Client: The target is an RNA-binding protein from Bacteroidota: MLPLLKQDVLKNSNEQTLKEAINELLKSYKLENGVNNSRLIKSWDDVTGDMISKHTEQIFIKKTTLYVKLDSPALKHELSFARSKLIKLLNKSVNRNIIEEIVFL

The starting nanobody, numbered sequentially like the target, is: QVQLQESGGGLVQAGGSLRLTCALSERNLNGYVLGWFRQPPGKEREFVASLAWKTGRTHYTDSVKGRFTISRDNAENTLYLQMNSLKTEDTAVYYCAAFRSHLDVALGEALYWGQGTQVTVSS

Folding the sequences together gives this model.
Amino acid sequence: MLPLLKQDVLKNSNEQTLKEAINELLKSYKLENGVNNSRLIKSWDDVTGDMISKHTEQIFIKKTTLYVKLDSPALKHELSFARSKLIKLLNKSVNRNIIEEIVFL
Amino acid sequence: QVQLQESGGGLVQAGGSLRLTCALSERNLNGYVLGWFRQPPGKEREFVASLAWKTGRTHYTDSVKGRFTISRDNAENTLYLQMNSLKTEDTAVYYCAAFRSHLDVALGEALYWGQGTQVTVSS
Repeated sequence: MLPLLKQDVLKNSNEQTLKEAINELLKSYKLENGVNNSRLIKSWDDVTGDMISKHTEQIFIKKTTLYVKLDSPALKHELSFARSKLIKLLNKSVNRNIIEEIVFL
Repeated sequence: QVQLQESGGGLVQAGGSLRLTCALSERNLNGYVLGWFRQPPGKEREFVASLAWKTGRTHYTDSVKGRFTISRDNAENTLYLQMNSLKTEDTAVYYCAAFRSHLDVALGEALYWGQGTQVTVSS
């Protein structure tokens, strides 16, 4: 009688604790990914400098691609030749390989 | 237009120290990344160190980490390179340069270059 009731209570408690731990881990992964994406987007200003970044109309990440809309066709052309260097510098700024490609809109 | 003038170069024995100075004519440097490059004899100019003026963030090439320190004096609009534990491989003409961005540093595409100062490290 007593061992069965205690095991049932312990089993429910362990299942609740495991669910809570899993939910906290998922929360942490979602928050960490959002923070890392935001850090990479903020590093765009640092990597390209104020003279270039002030021409950025839109910037966002989808999957592993950074999308950037610039209001200057000349800068768009210039930066397209530096795409691989940009990817390397942006990922290094957050110590993670977040993006694999850059698309200029 | 920014004018850059290097000084502090010279002849020094291996293991010694030198401090390079770069005087900058621009009053507001917050939009710039400043850098030191060097050109060893018979070789192409190579990156040494950089400093983002606004934030103070620094980067170094691997061969100088722990030996060289880039720094600035905001009040005097001056960039420094403290070079310790000098090696014969550090022999080069050292250039101060101003860049729009860290990207341009990585590409070696400065807006302005100094005239250079010779550093010779003897064995």

Consultant: Every structure and outcome here is computed; none comes from measurement.

Client: The first round changes binder R to Y at position 100, L to W at 103 and L to Y at 107. Is affinity likely to rise or fall?

Consultant: Likely to fall, with no reliable pose predicted. In the starting design, these CDR3 residues all touch the target: R100 pairs with E78, L103 nestles against V47, A82, L86 and L89, and L107 rests on K85. Lost charge pairing or added bulk could be responsible.

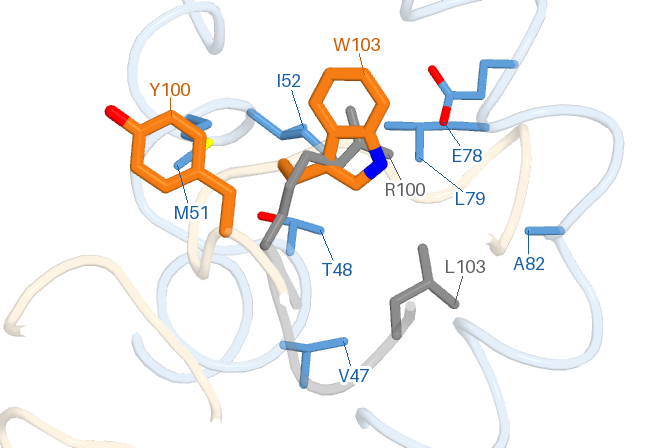
Binder L to W at 103 and R to Y at 100, overlaid on the earlier pose, with old side chains gray, new ones orange and target residues, including V47 and E78, blue. Dashes in these pictures mark polar contacts in a single prediction; only those that persist from model to model count as bonds in the text.

Client: After R to K at position 57, S to T at 101 and L to G at 103, does it bind more or less avidly?

Consultant: Less avidly, the predictions suggest, and its placement becomes uncertain. Lysine keeps the charge that CDR2's R57 offers target D46, but threonine adds a branch beside target T48, and glycine removes leucine's hydrophobic contacts. The starting design remains the reference, our best so far.

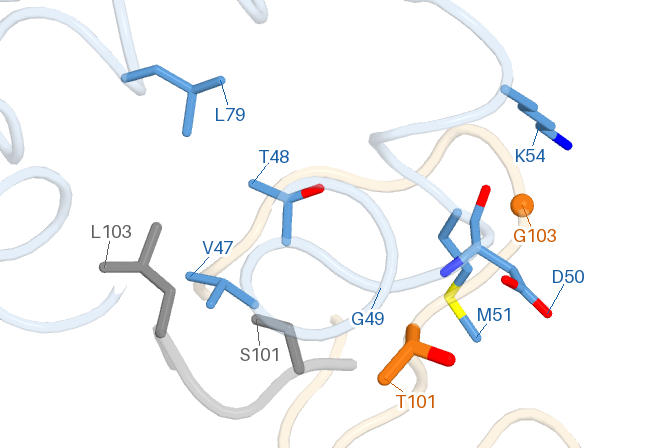
L to G at 103 and S to T at 101, overlaid near target V47 and T48.

Client: How do R to H at position 100, S to M at 101, L to W at 103 and L to F at 111 change affinity?

Consultant: They probably lower it, and no convincing complex emerges. Binder L111 only grazes target M51, so I suspect crowding at 101 and 103, or losing the salt bridge to target E78.

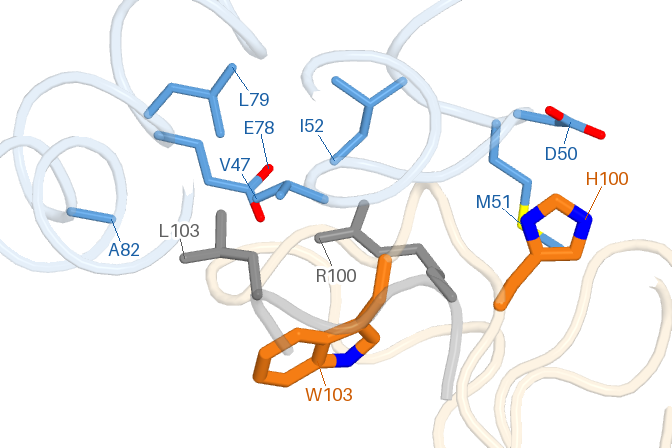
L to W at 103 and R to H at 100, overlaid near target V47, M51 and E78.

Client: What happens to the bound state with G to E at position 31, H to Y at 102, L to H at 103 and A to H at 106?

Consultant: It is predicted to be destabilised, with no dependable pose. Binder L103 and A106 both touch target L89, where polar histidines may fit poorly, though the other two replacements could contribute.

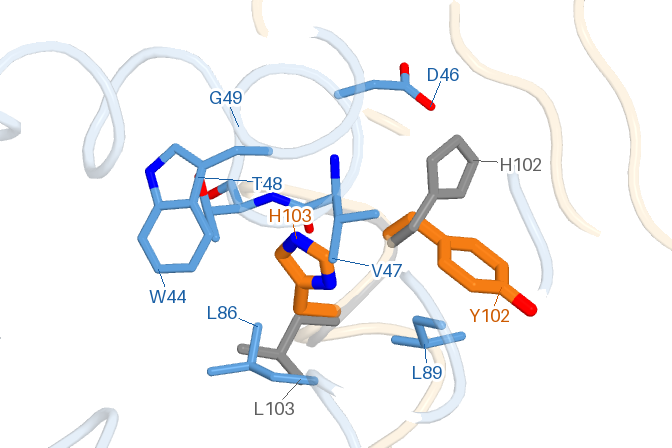
L to H at 103 and H to Y at 102, overlaid near target D46, V47 and L89.

Client: What's the likely effect of S to G at position 101?

Consultant: Likely a large gain in binding, making this the reference. Serine sits against target T48, whereas glycine lightly brushes D46 through G49. Those contacts hardly explain the gain; glycine's flexibility may let the loop settle better.

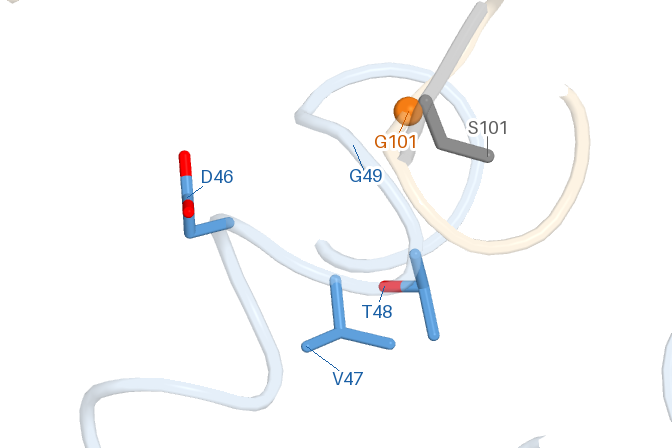
S to G at 101 beside target D46, V47, T48 and G49.

Client: Is T to S at position 55, R to I at 57 and H to F at 102 a downgrade?

Consultant: No, a predicted upgrade, and we keep all three. In CDR2, S55 now hydrogen-bonds to target D46 and I57 meets S93, where neither predecessor holds a steady contact in the reference. F102 extends histidine's contacts to hydrophobic packing on target V47 and L89, and adds a backbone hydrogen bond to D46. Binder A52 and H59 also engage, while R100 loses its salt bridge. The credit cannot be divided here.

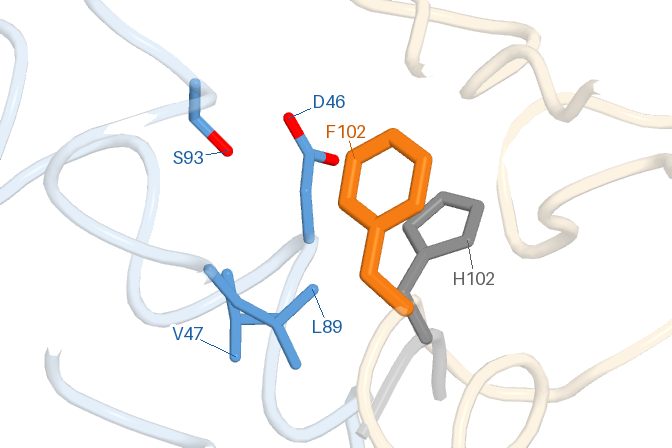
H to F at 102 beside target D46, V47, L89 and S93.

Client: Would F to S at position 102 with L to K at 107 gain or lose affinity?

Consultant: It is likely to lose a great deal, and the pose becomes unreliable. Serine cannot cover target V47 and L89 as the ring does, and lysine may be repelled by target K85.

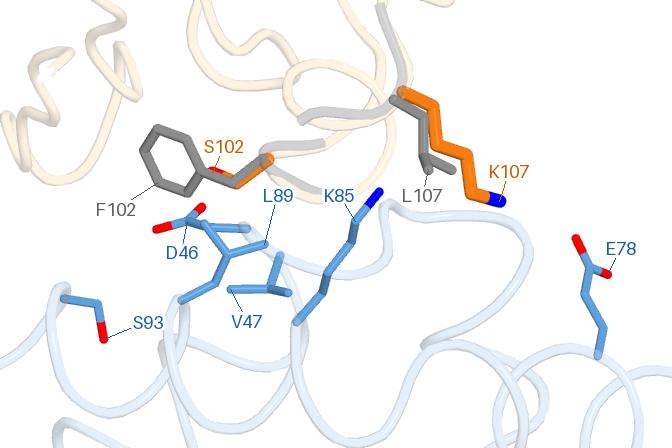
F to S at 102 and L to K at 107 near target V47, K85 and L89.

Client: Is binding more or less avid after G to R at position 31, A to H at 52, I to A at 57 and G to Y at 101?

Consultant: Far less avid, by prediction, with no settled placement. Binder A52 and G101 both lie against target D46, so rings may not fit there. Alanine at 57 also offers target S93 less surface.

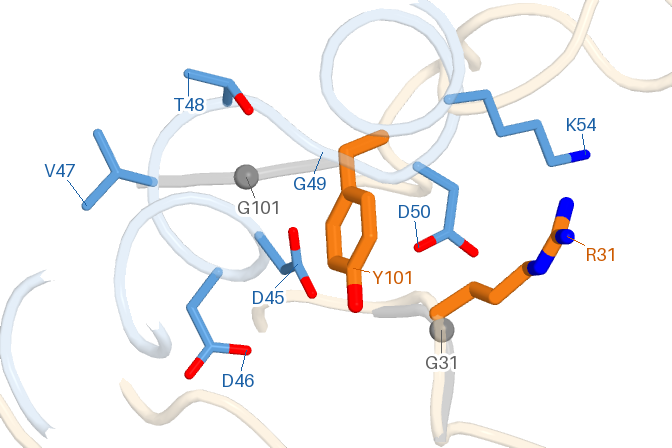
G to R at 31 and G to Y at 101, overlaid near target D46, G49 and D50.

Client: How do K to R at position 54 and R to E at 100 affect affinity?

Consultant: They probably raise it, and both join the reference. Binder K54 has no lasting contact, but arginine's broad, positive tip forms salt bridges with target D46 and D50. That plausibly drives the gain, since E100, like R100, only skims the target, but the two are not tested separately.

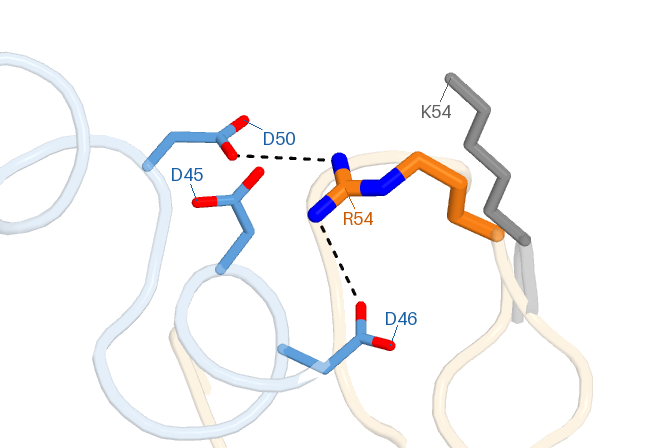
K to R at 54 beside target D45, D46 and D50.

Client: How would you characterise the impact of F to H at position 102 on the bound state?

Consultant: It is strongly destabilised in the predictions, with no trustworthy pose. Histidine is tolerated in the starting design, but this lone reversal shows how much the present interface depends on phenylalanine, presumably because its nonpolar ring better suits target V47 and L89.

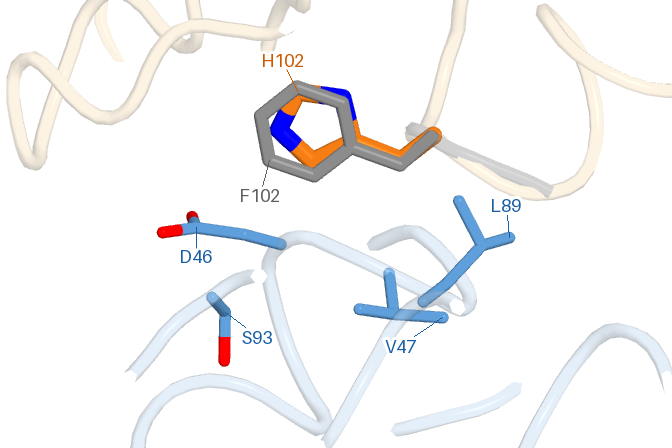
F to H at 102 beside target D46, V47 and L89.

Client: What should we expect from G to S at position 31, E to D at 100, F to L at 102 and L to A at 107?

Consultant: Likely a large loss in binding. L102 keeps the backbone hydrogen bonds but no longer packs against target D46 or L89, and A107 loses target K85. D100 gains backbone contacts yet sits near the similarly negative target D50. Reduced packing and repulsion may both matter.

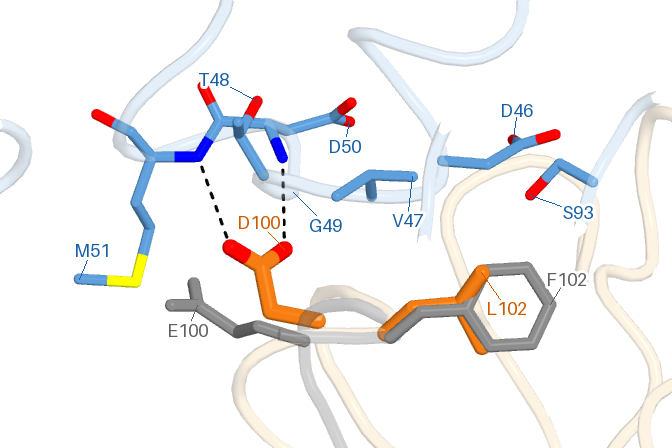
F to L at 102 and E to D at 100 near target D46, V47 and D50.

Client: Should N to S at position 30 count as a downgrade?

Consultant: No, essentially a lateral move in predicted binding. Neither residue at this CDR1 position steadily touches the target, and the reference keeps asparagine.

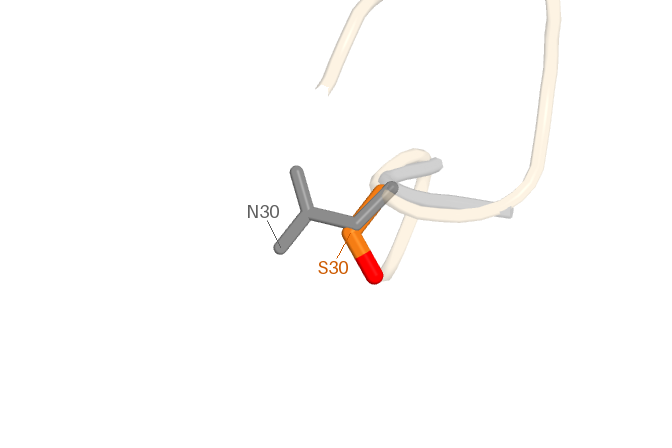
N to S at 30, with no target residue close enough to draw.

Client: Is D to T at position 104 likely to gain or lose affinity?

Consultant: Likely neither. A faint contact with target T48 disappears, and a backbone hydrogen bond appears between binder Y60 and target K92. Position 104 seems peripheral, and the reference stands.

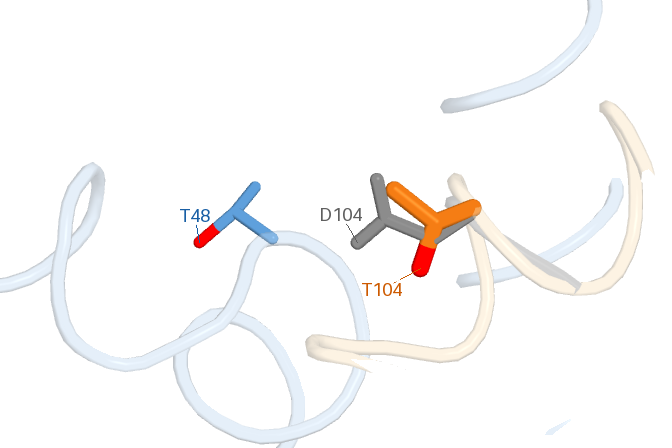
D to T at 104 near target T48.

Client: With G to S at position 31, G to S at 101, D to A at 104 and L to Y at 107, is binding more or less avid?

Consultant: More avid, the modelling suggests, so all four carry forward. S31 still just brushes target D50, A104 has no steady contact, and S101 regains target T48, although F102 loses its backbone bond to V47. Y107 takes over leucine's contact with target K85, where an aromatic face may suit the long lysine chain. No single cause is clear, but glycine at 101 is evidently dispensable here.

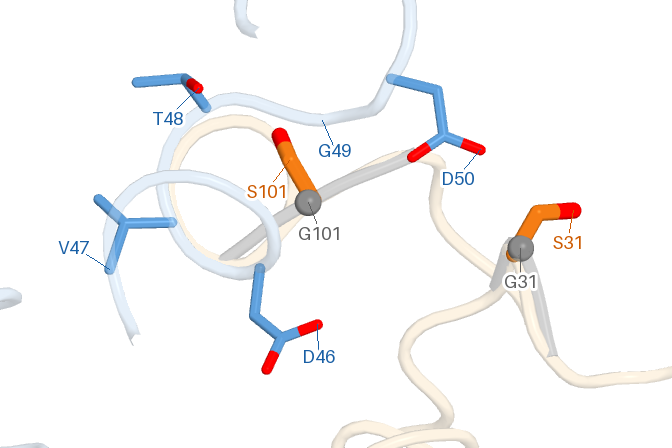
G to S at both 101 and 31 near target T48, G49 and D50.

Client: What does S to Y at position 101 do to affinity?

Consultant: It probably lowers it sharply, leaving no credible pose. Serine fits close against target T48, and I infer that there is too little room for a ring.

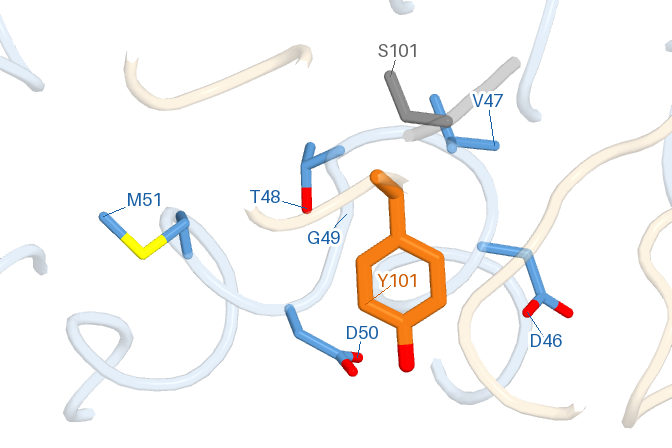
S to Y at 101, overlaid near target V47, T48 and G49.

Client: How does the bound state fare with A to L at position 52 and Y to R at 107?

Consultant: It is predicted to be greatly destabilised, with its geometry unresolved. Leucine may crowd target D46 where alanine fits, and arginine brings a positive charge to target K85. Either could suffice.

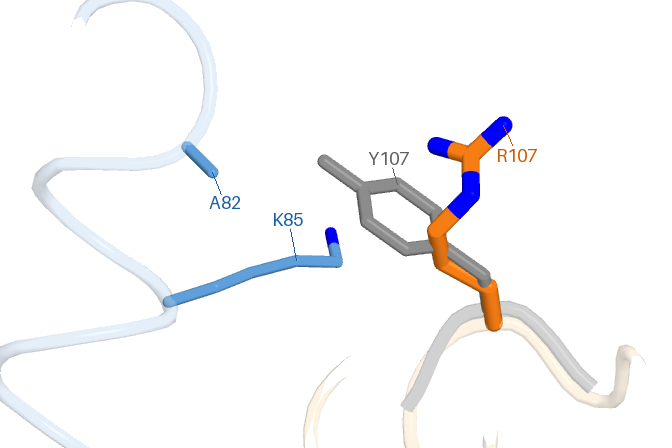
Y to R at 107, overlaid near target A82 and K85.

Client: What's the likely effect of H to R at position 59, F to Y at 102, L to N at 103 and Y to D at 107?

Consultant: Likely a severe loss in binding, without a well-defined complex. Binder H59 touches target L89 and K92 and hydrogen-bonds to S93; arginine there may repel K92. The other replacements make packing residues more polar, and any attraction between D107 and target K85 appears insufficient.

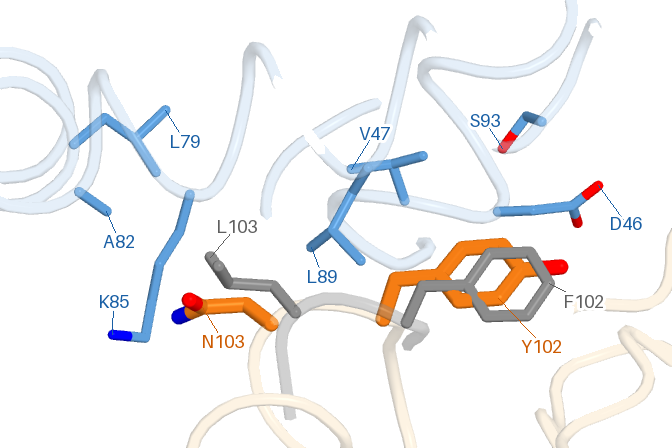
L to N at 103 and F to Y at 102, overlaid near target V47, A82 and L89.

Client: Is S to T at position 31, I to A at 57, H to Y at 59 and L to P at 103 a downgrade?

Consultant: Yes, a large predicted downgrade, with no reliable placement. Proline lacks a backbone NH and could disrupt L103's hydrogen bonding to target V47. The CDR2 replacements may also disturb contacts with target S43 and S93.

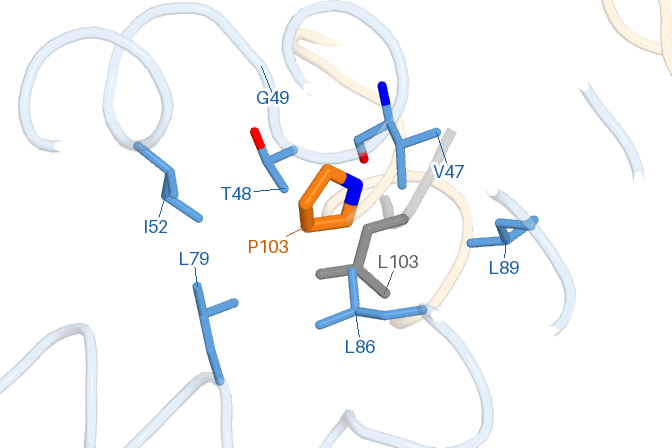
L to P at 103, overlaid near target V47, L86 and L89.

Client: Would S to K at position 55, S to P at 101, F to V at 102 and L to N at 103 gain or lose affinity?

Consultant: They are likely to lose much of it, and the pose is uncertain. Binder S55's short hydrogen bond to target D46 is at risk, proline constrains the loop, and valine and asparagine offer less hydrophobic surface around target L89.

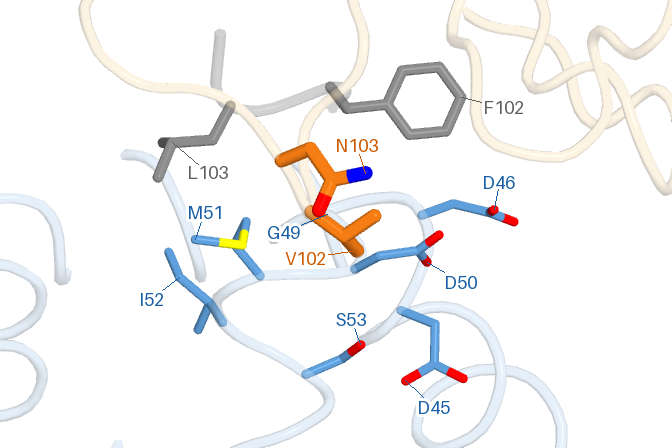
F to V at 102 and L to N at 103, overlaid near target D46, G49 and D50.

Client: Which design is best overall?

Consultant: The reference from round 14, predicted to bind far better than the start, with a confidently modelled interface: QVQLQESGGGLVQAGGSLRLTCALSERNLNSYVLGWFRQPPGKEREFVASLAWRSGITHYTDSVKGRFTISRDNAENTLYLQMNSLKTEDTAVYYCAAFESFLAVAYGEALYWGQGTQVTVSS

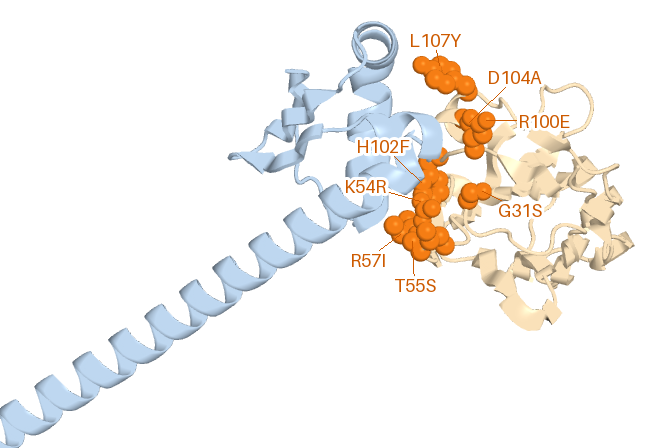
The final complex, with the target pale blue, the binder pale orange and side chains that differ from the start as orange spheres.

Client: What does this target want from a binder?

Consultant: The predictions favor hydrophobic CDR3 residues on the patch around target V47, A82, L86 and L89: phenylalanine at 102 and leucine at 103, with backbone hydrogen bonds to target D46 and V47. Every variant replacing L103 fares worse, though always alongside other replacements. Position 101 suits glycine or serine, and 107 suits tyrosine or leucine against target K85.

In CDR2, they favor arginine at 54 for the acidic target pair D46 and D50, with small A52 and hydrogen-bonding S55 beside D46, and I57 and H59 meeting target S93. Binder positions 30 and 104 look more forgiving.

The clearest things to avoid are bulk at 101 and histidine in place of F102. More tentatively, the predictions disfavor large residues at 52, polar residues or proline at 103, and positive charges facing target K85 or K92.